Side-chain replacements in a minibinder against leucine-responsive regulatory protein

The target is bacterial leucine-responsive regulatory protein.

Target sequence: MRTLDETDLRILRAMQSDGALSVTEIAERAGISQSPCSRRIASLQNDGIIKGKRTMLDRRKLGFDTLVIVRIKLVSHEAENLEKFKQAVRKIPEIQIALLVLGDFDFYLRMIVEDIEHYQRLLQDQLVTLPGVREMQSSVILEVVKDTNALPI

Starting binder sequence: MAEEIEDQLLRIAARLLKRLADRLIVPVVRYDPNGDPQLVVYRYADEEEYARRAAESERQIEEALRRRR

The predicted pose of the binder on its target:
């Protein structure tokens, strides 16, 4: 069981705020010298607390102007059919998030496309062929008010 | 701008209704309590129910497009 102390939390907060910080800069923010900071980071990585880094891209500058929330109800919750649906979803790069949820719908998807005409083609060619779909509701996202991966530590 | 999105979804639903007919899939534009449009796609197993629902959707789409122009 991994126990984090306050110095570990300062390191993690620094790294979440700016993924480009050097070890020297992280150490300064954590209030320790570089050598113990480097060892703590390695320990956090080895324990799987730090899972990696991702480059953040501006979707509009790359022509991805439209986000869609898709709610899906399946005809059956049999394990084999559920797994077939999950595998099909994993292969569609326009699906950024896929969540199995409790409630009136079984899955929530967040999708990114160039525009609504691209969504039509994606729906026609790929989404309607997803196994076991009874119903699919598509809602165009009007505004992203907040979108963060930061943990509240 | 909501009118622009509604118009786009109606045109998409009309096109999909034709293109997906052999798969017994009916696209519909529905409105939530705030009046905001959503594209909803239903899959049917029964051809008679599909035919009824597809005709219903086609009329709804044509009427909605006619009201807009």
């Amino acid at each position: 069981m991994r126990t984090l102390d306050e110095t570990d939390l300062r390191i993690l907060r620094a790294m979440q705020s700016d993924g480009a910080l050097s070890v020297t800069e992280i150490a300064e923010r954590a209030g320790i010298s570089q050598s113990p900071c480097s060892r703590r980071i390695a320990s956090l990585q080895n324990d799987g607390i730090i899972k990696g880094k991702r480059t953040m891209l501006d979707r509009r500058k790359l022509g991805f102007d439209t986000l869609v929330i898709v709610r899906i109800k399946l005809v059956s919750h049999e394990a084999e059919n559920l797994e077939k649906f999950k595998q099909a979803v994993r292969k569609i790069p326009e699906i950024q998030i896929a969540l199995l949820v409790l409630g009136d719908f079984d899955f929530y998807l967040r999708m990114i496309v160039e525009d609504i005409e691209h969504y039509q083609r994606l729906l026609q060619d790929q989404l309607v062929t997803l196994p076991g779909v009874r119903e699919m509701q598509s809602s165009v996202i009007l505004e992203v008010v907040k979108d963060t991966n930061a943990l509240p530590i | 701008m909501a009118e622009e999105i509604e118009d786009q979804l109606l045109r998409i639903a009309a096109r999909l209704l034709k293109r997906l007919a052999d798969r017994l899939i009916v696209p519909v534009v529905r409105y939530d309590p705030n009046g905001d449009p959503q594209l909803v796609v239903y899959r049917y197993a029964d051809e008679e129910e599909y035919a009824r629902r597809a005709a219903e959707s086609e009329r709804q789409i044509e009427e909605a497009l006619r009201r807009r122009r």

All structures and changes in binding described here come from a computational model that judges predicted interfaces; none is measured.

The first variant gives the binder tyrosine in place of Arg23 and Asp36, glutamate in place of Arg30, and histidine in place of Gln38. In the parent sequence, Arg30 forms a salt bridge with target Glu135 and Gln38 hydrogen-bonds to target Ser139; the other two make little or no contact. Predicted binding is about unchanged, and the parent is kept. His38 preserves the hydrogen bond and rests against target Gln137, while the salt bridge disappears. Either that bridge is dispensable or the other replacements offset its loss.

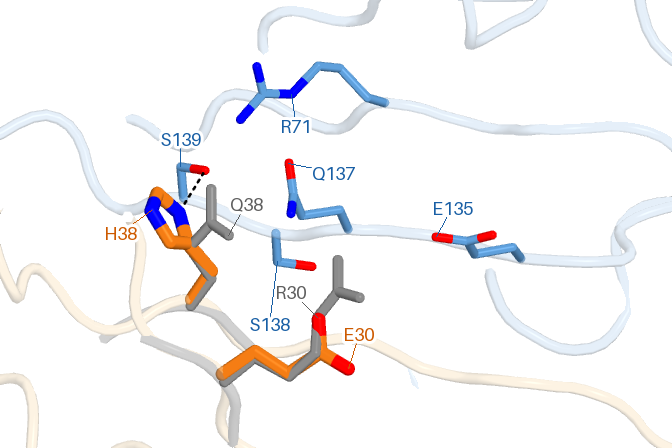
Histidine in place of Gln38 and glutamate in place of Arg30, with target Glu135, Gln137 and Ser139; old side chains are gray, new ones orange and target residues blue. Each close-up shows one of several predicted models, with close polar atoms joined by dashes; the text follows the consensus of the predictions, so the two can differ.

Next come isoleucine in place of Arg19, which hydrogen-bonds to target Gln124, and alanine in place of Val41, a strand residue that touches target Leu123 and pairs its backbone with target Met136. By the model, this variant is far less likely to bind. It has no reliable placement on the target, so the cause is uncertain, but alanine may be too small to cover the nonpolar surface around Leu123.

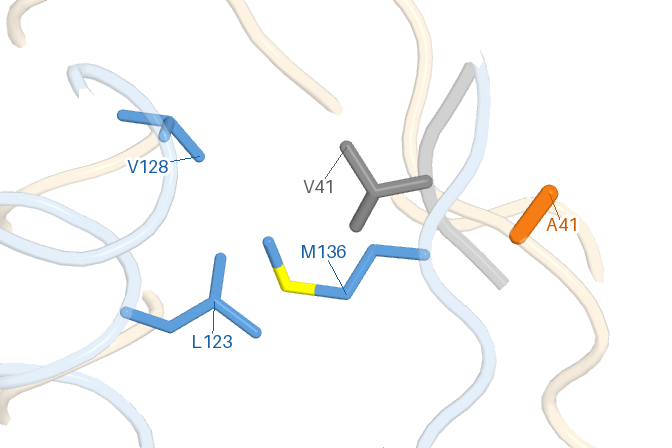
Alanine in place of Val41, overlaid on the parent's pose, with target Leu123, Val128 and Met136.

Another variant has tyrosine in place of Arg15, leucine in place of Arg19, and phenylalanine in place of Arg23 and Leu39. From the binder's first helix, Arg15 forms a salt bridge with target Glu117 and a hydrogen bond with target Gln120; Leu39 pairs its backbone with target Ser138. The combination is computed to be unfavorable. Tyr15 and Leu19 still touch the target helix, but without the polar bonds. Phe39 reaches target Leu123, while binder Leu9 leaves target Ile116. The added packing apparently does not repay these losses.

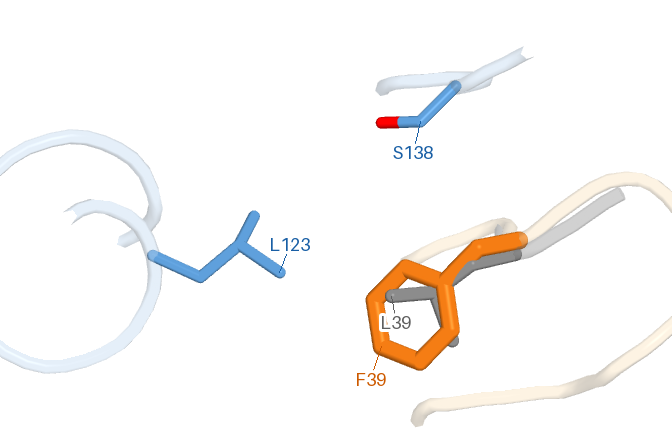
Phenylalanine in place of Leu39, with target Leu123 and Ser138.

Asparagine in place of Leu16 is combined with histidine in place of Gln38, proline in place of Val41, and arginine in place of Tyr42. Leu16 lies against target Gln120 and Gln124, and Tyr42 against target Glu135. The model finds binding much less likely and gives no dependable complex. Proline is a plausible cause, since it lacks the amide hydrogen used in strand pairing, although its effect is not isolated.

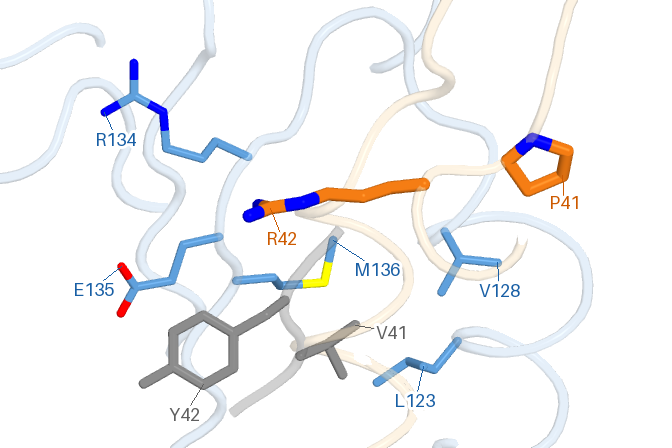
Proline in place of Val41 and arginine in place of Tyr42, overlaid on the parent's pose, with target Leu123, Glu135 and Met136.

The fifth variant carries threonine in place of Ile12, leucine in place of Arg15, asparagine in place of Leu39, and tryptophan in place of Val41. Ile12 ordinarily sits against Ile116 and Gln120 of the target helix. The computed effect is strongly unfavorable, with the bound arrangement unresolved. Making two nonpolar positions polar, removing a salt bridge and crowding position 41 could each contribute.

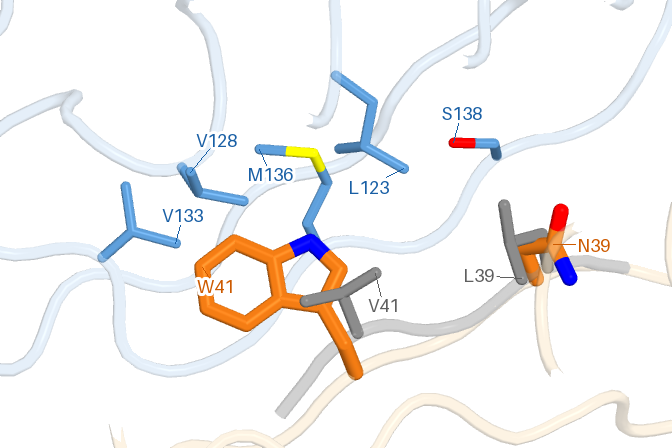
Tryptophan in place of Val41 and asparagine in place of Leu39, with target Leu123, Met136 and Ser138.

Leucine in place of Ile25, a strand residue touching target Val128, is then paired with phenylalanine in place of Leu39. This variant is less likely to bind, by the model. Leu25 keeps its contact, and Phe39 lies against target Leu123 and Ser138, but binder Leu9 again loses target Ile116. Since both Phe39 variants share this loss, the ring may be nudging the binder's helix out of position.

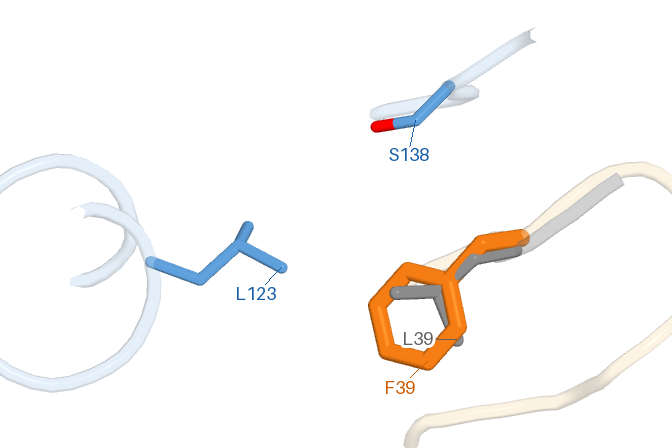
Phenylalanine in place of Leu39, shown with target Leu123 and Ser138.

The next variant puts glycine in place of Gln38, the partner of target Ser139, and tyrosine in place of Val40, which spans target Glu135 and Gln137. The pair is computed to be unfavorable. Tyr40 gains a hydrogen bond to Gln137 but leaves Glu135, and Gly38 only grazes target Ser138. The lost contacts may matter, and flexible glycine may also loosen the strand.

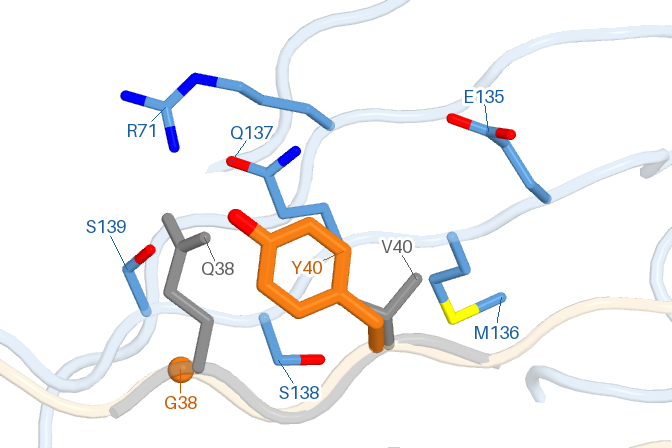
Tyrosine in place of Val40 and glycine in place of Gln38, with target Glu135, Gln137 and Ser139.

Arginine in place of Ile5, which rests on target Val140, comes with phenylalanine in place of Ile12, threonine in place of Ile25, and lysine in place of Arg30. Binding becomes far less likely in the model, and no trustworthy pose emerges. Three aliphatic contact residues become charged, bulkier or polar at once, which probably spoils the nonpolar fit.

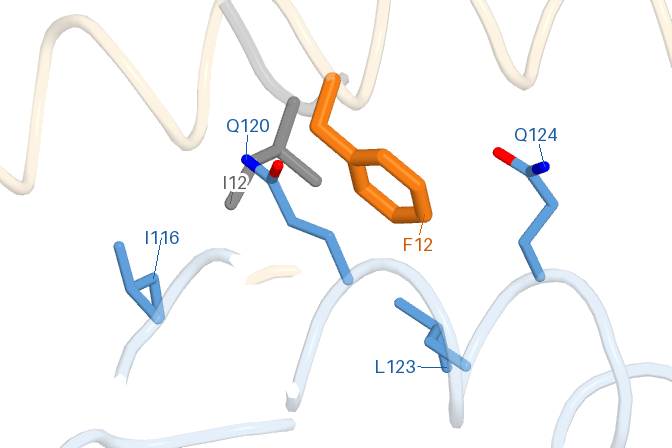
Phenylalanine in place of Ile12, with target Ile116, Gln120, Leu123 and Gln124.

The ninth variant joins glutamate in place of Arg30, the partner of target Glu135, with alanine in place of Val41, the neighbor of target Leu123. It is computed to be highly unfavorable, and its contacts cannot be assigned. Glu30 is tolerated in the first variant, whereas both Ala41 variants fare badly, so suspicion falls on the loss of bulk at position 41.

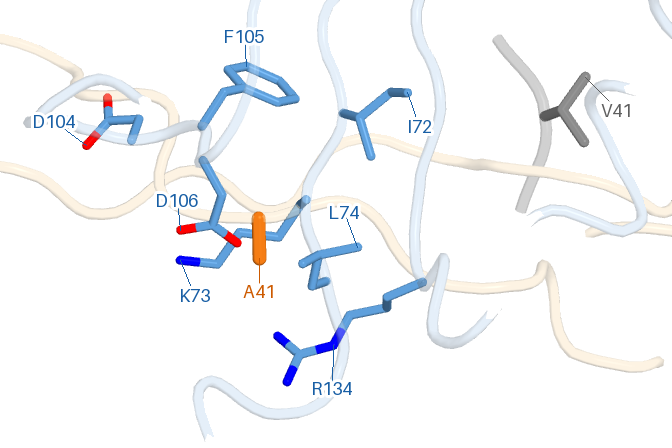
Alanine in place of Val41, overlaid on the parent's pose, with target residues including Ile72, Leu74, Phe105 and Arg134.

An aromatic set follows: phenylalanine in place of Ile12, tyrosine in place of Leu20 and Arg30, and tryptophan in place of Ile25. In the parent, Leu20 and Ile25 both meet target Val128. By the model, the variant is much less likely to bind, and its position on the target is uncertain. The rings may be too large for spaces that suit aliphatic side chains, though no single one can be blamed.

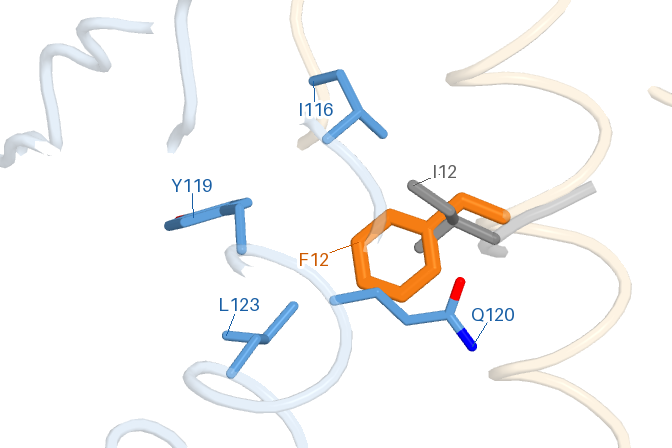
Phenylalanine in place of Ile12, with target Ile116, Tyr119, Gln120 and Leu123.

Asparagine in place of Arg19 and glutamine in place of Leu39 alter the partners of target Gln124 and Ser138, respectively. The computed result is sharply unfavorable, without a credible bound structure. Although Leu39 makes its steady contact through the backbone, its side chain may support a nonpolar region where an amide is costly to bury.

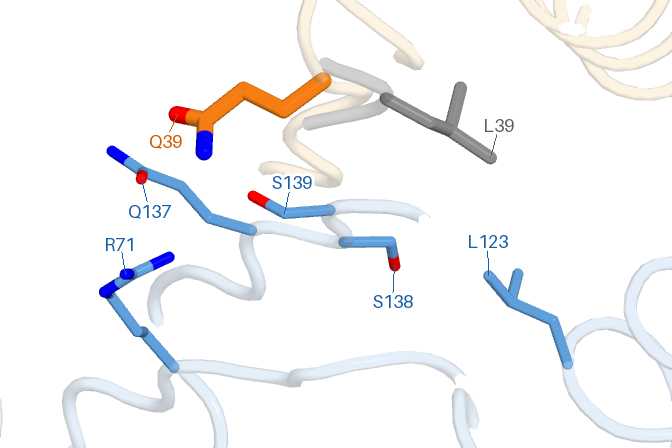
Glutamine in place of Leu39, overlaid on the parent's pose, with target Leu123, Gln137 and Ser138.

Asparagine in place of Arg19 returns, now with leucine in place of Arg43, which hydrogen-bonds to the backbone of target Val128 and pairs its own backbone with target Arg134. This variant is about as likely to bind as the parent, by the model, and is not adopted. Asn19 keeps the hydrogen bond to target Gln124, Leu43 retains only the backbone pairing, and binder Leu20 loses Val128. Tolerance of Asn19 here points to Gln39 as the main liability in the preceding variant.

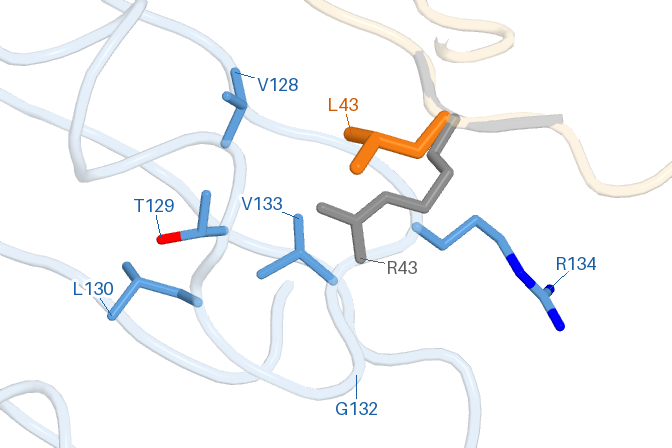
Leucine in place of Arg43, with target Val128, Val133 and Arg134.

The thirteenth variant has phenylalanine in place of Leu9, leucine in place of Arg23 and Val41, and alanine in place of Tyr50. Leu9 touches target Ile116 and Val41 target Leu123; Arg23 is peripheral, and Tyr50, in the second helix, has no lasting target contact. The set is computed to be favorable and becomes the parent sequence. Phe9 now lies on target Ser138 and Val140, and binder Arg43 gains packing against target Arg134. Leu41 keeps the backbone bond to target Met136, though no steady contact with Leu123. The ring's reach onto the target strand may explain the gain, but the four replacements are not separated.

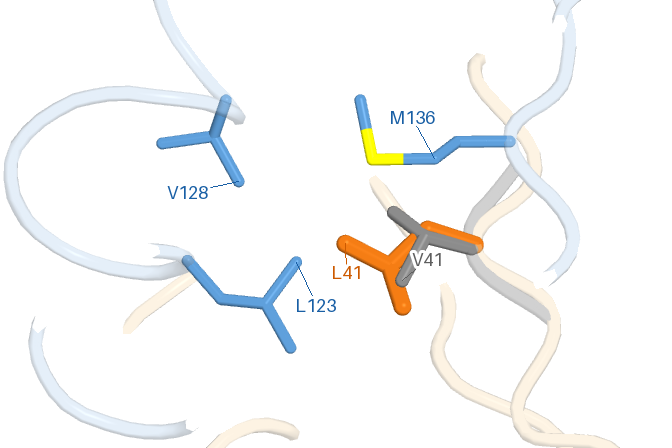
Leucine in place of Val41, with target Leu123, Val128 and Met136.

This parent receives threonine in place of Gln38, tyrosine in place of Val40 and Arg43, and serine in place of Tyr42. Gln38 now only brushes the target, Val40 and Tyr42 touch target Glu135, and Arg43 hydrogen-bonds to the backbone of target Val128 and Val133. The model makes binding far less likely. Thr38 and Tyr40 contact target Gln137, but Ser42 hardly reaches Glu135, and Tyr43 loses both of those hydrogen bonds. Since Leu43 is tolerated earlier, the penalty may reflect several changes along one strand.

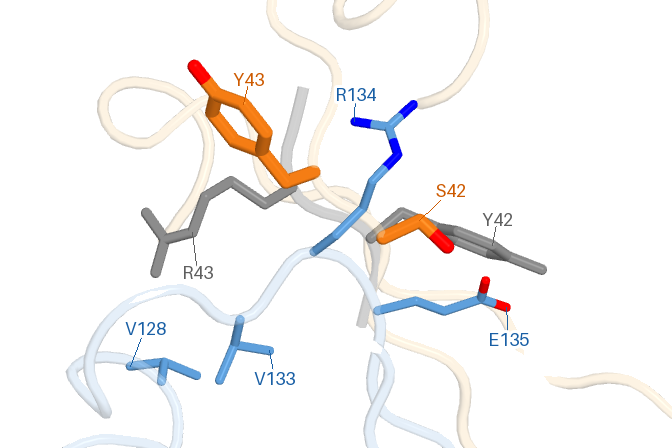
Tyrosine in place of Arg43 and serine in place of Tyr42, with target Val128, Val133, Arg134 and Glu135.

Valine in place of Ile12, which touches target Ile116 and Gln120, is combined with arginine in place of Tyr42, which lies against target Glu135. The variant is more likely to bind, by the model, and both replacements enter the parent sequence. Val12 keeps only the Gln120 contact. Arg42 forms a salt bridge with Glu135, binder Arg30 regains its own, and binder Arg15 adds packing on Gln120. Better charge pairing is a likely reason, although valine may contribute.

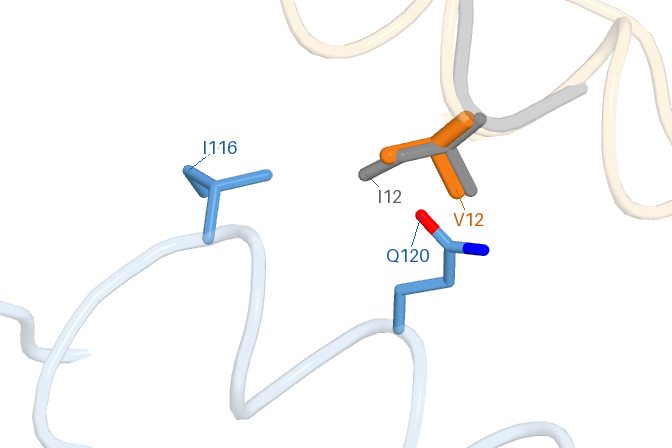
Valine in place of Ile12, with target Ile116 and Gln120.

Histidine is then put in place of both Asp36, which has no stable target contact, and Gln38, which skims target Gln137 to Ser139. The computed effect is about neutral, and the parent stands. His36 stays clear of the target, while His38 hydrogen-bonds to Gln137 and Ser139. These bonds bring no evident gain, perhaps because they merely replace bonds to water.

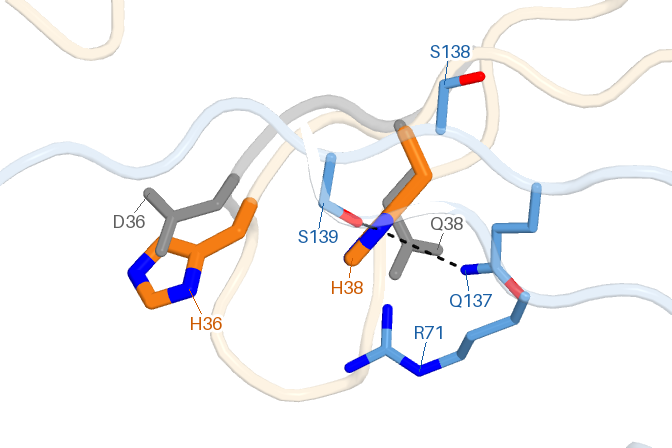
Histidine in place of Gln38 and Asp36, with target Gln137, Ser138 and Ser139.

The best design is therefore the fifteenth variant, carrying Phe9, Val12, Leu23, Leu41, Arg42 and Ala50. Its interface is confidently predicted, and by the model it is far more likely to bind than the starting binder.

Final binder sequence: MAEEIEDQFLRVAARLLKRLADLLIVPVVRYDPNGDPQLVLRRYADEEEAARRAAESERQIEEALRRRR

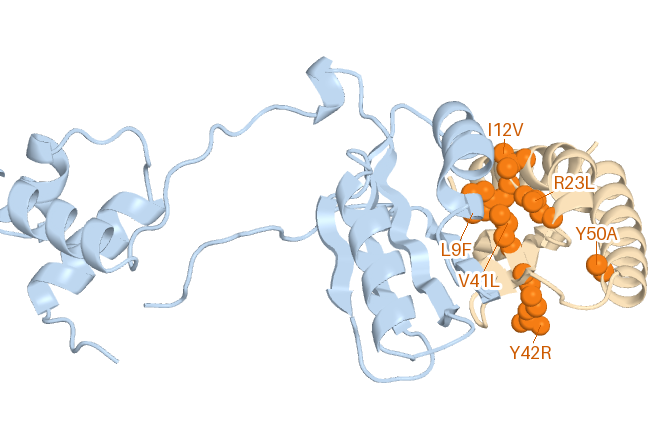
The final complex, with the target pale blue, the binder pale orange and side chains that differ from the start as orange spheres.

The predictions favor a binder strand whose residues 39, 41 and 43 pair with the backbone of target Ser138, Met136 and Arg134. On the binder, they favor leucine at 39, valine at 40, leucine or valine at 41, and arginines at 30 and 42 beside target Glu135. Along the binder helix, Ile5 and Phe9 cover target Val140, a modest aliphatic residue at 12 meets target Gln120, Arg15 pairs with target Glu117, and a hydrogen-bonding side chain at 19 meets target Gln124. Binder Leu20 and Ile25 supply aliphatic cover for target Val128.

Because every variant combines replacements, the cautions are inferences. The predictions disfavor alanine, proline or tryptophan at binder position 41, polar or aromatic residues at 12, 25 and 39, and trading the strand's existing contacts for extra hydrogen bonds to target Gln137.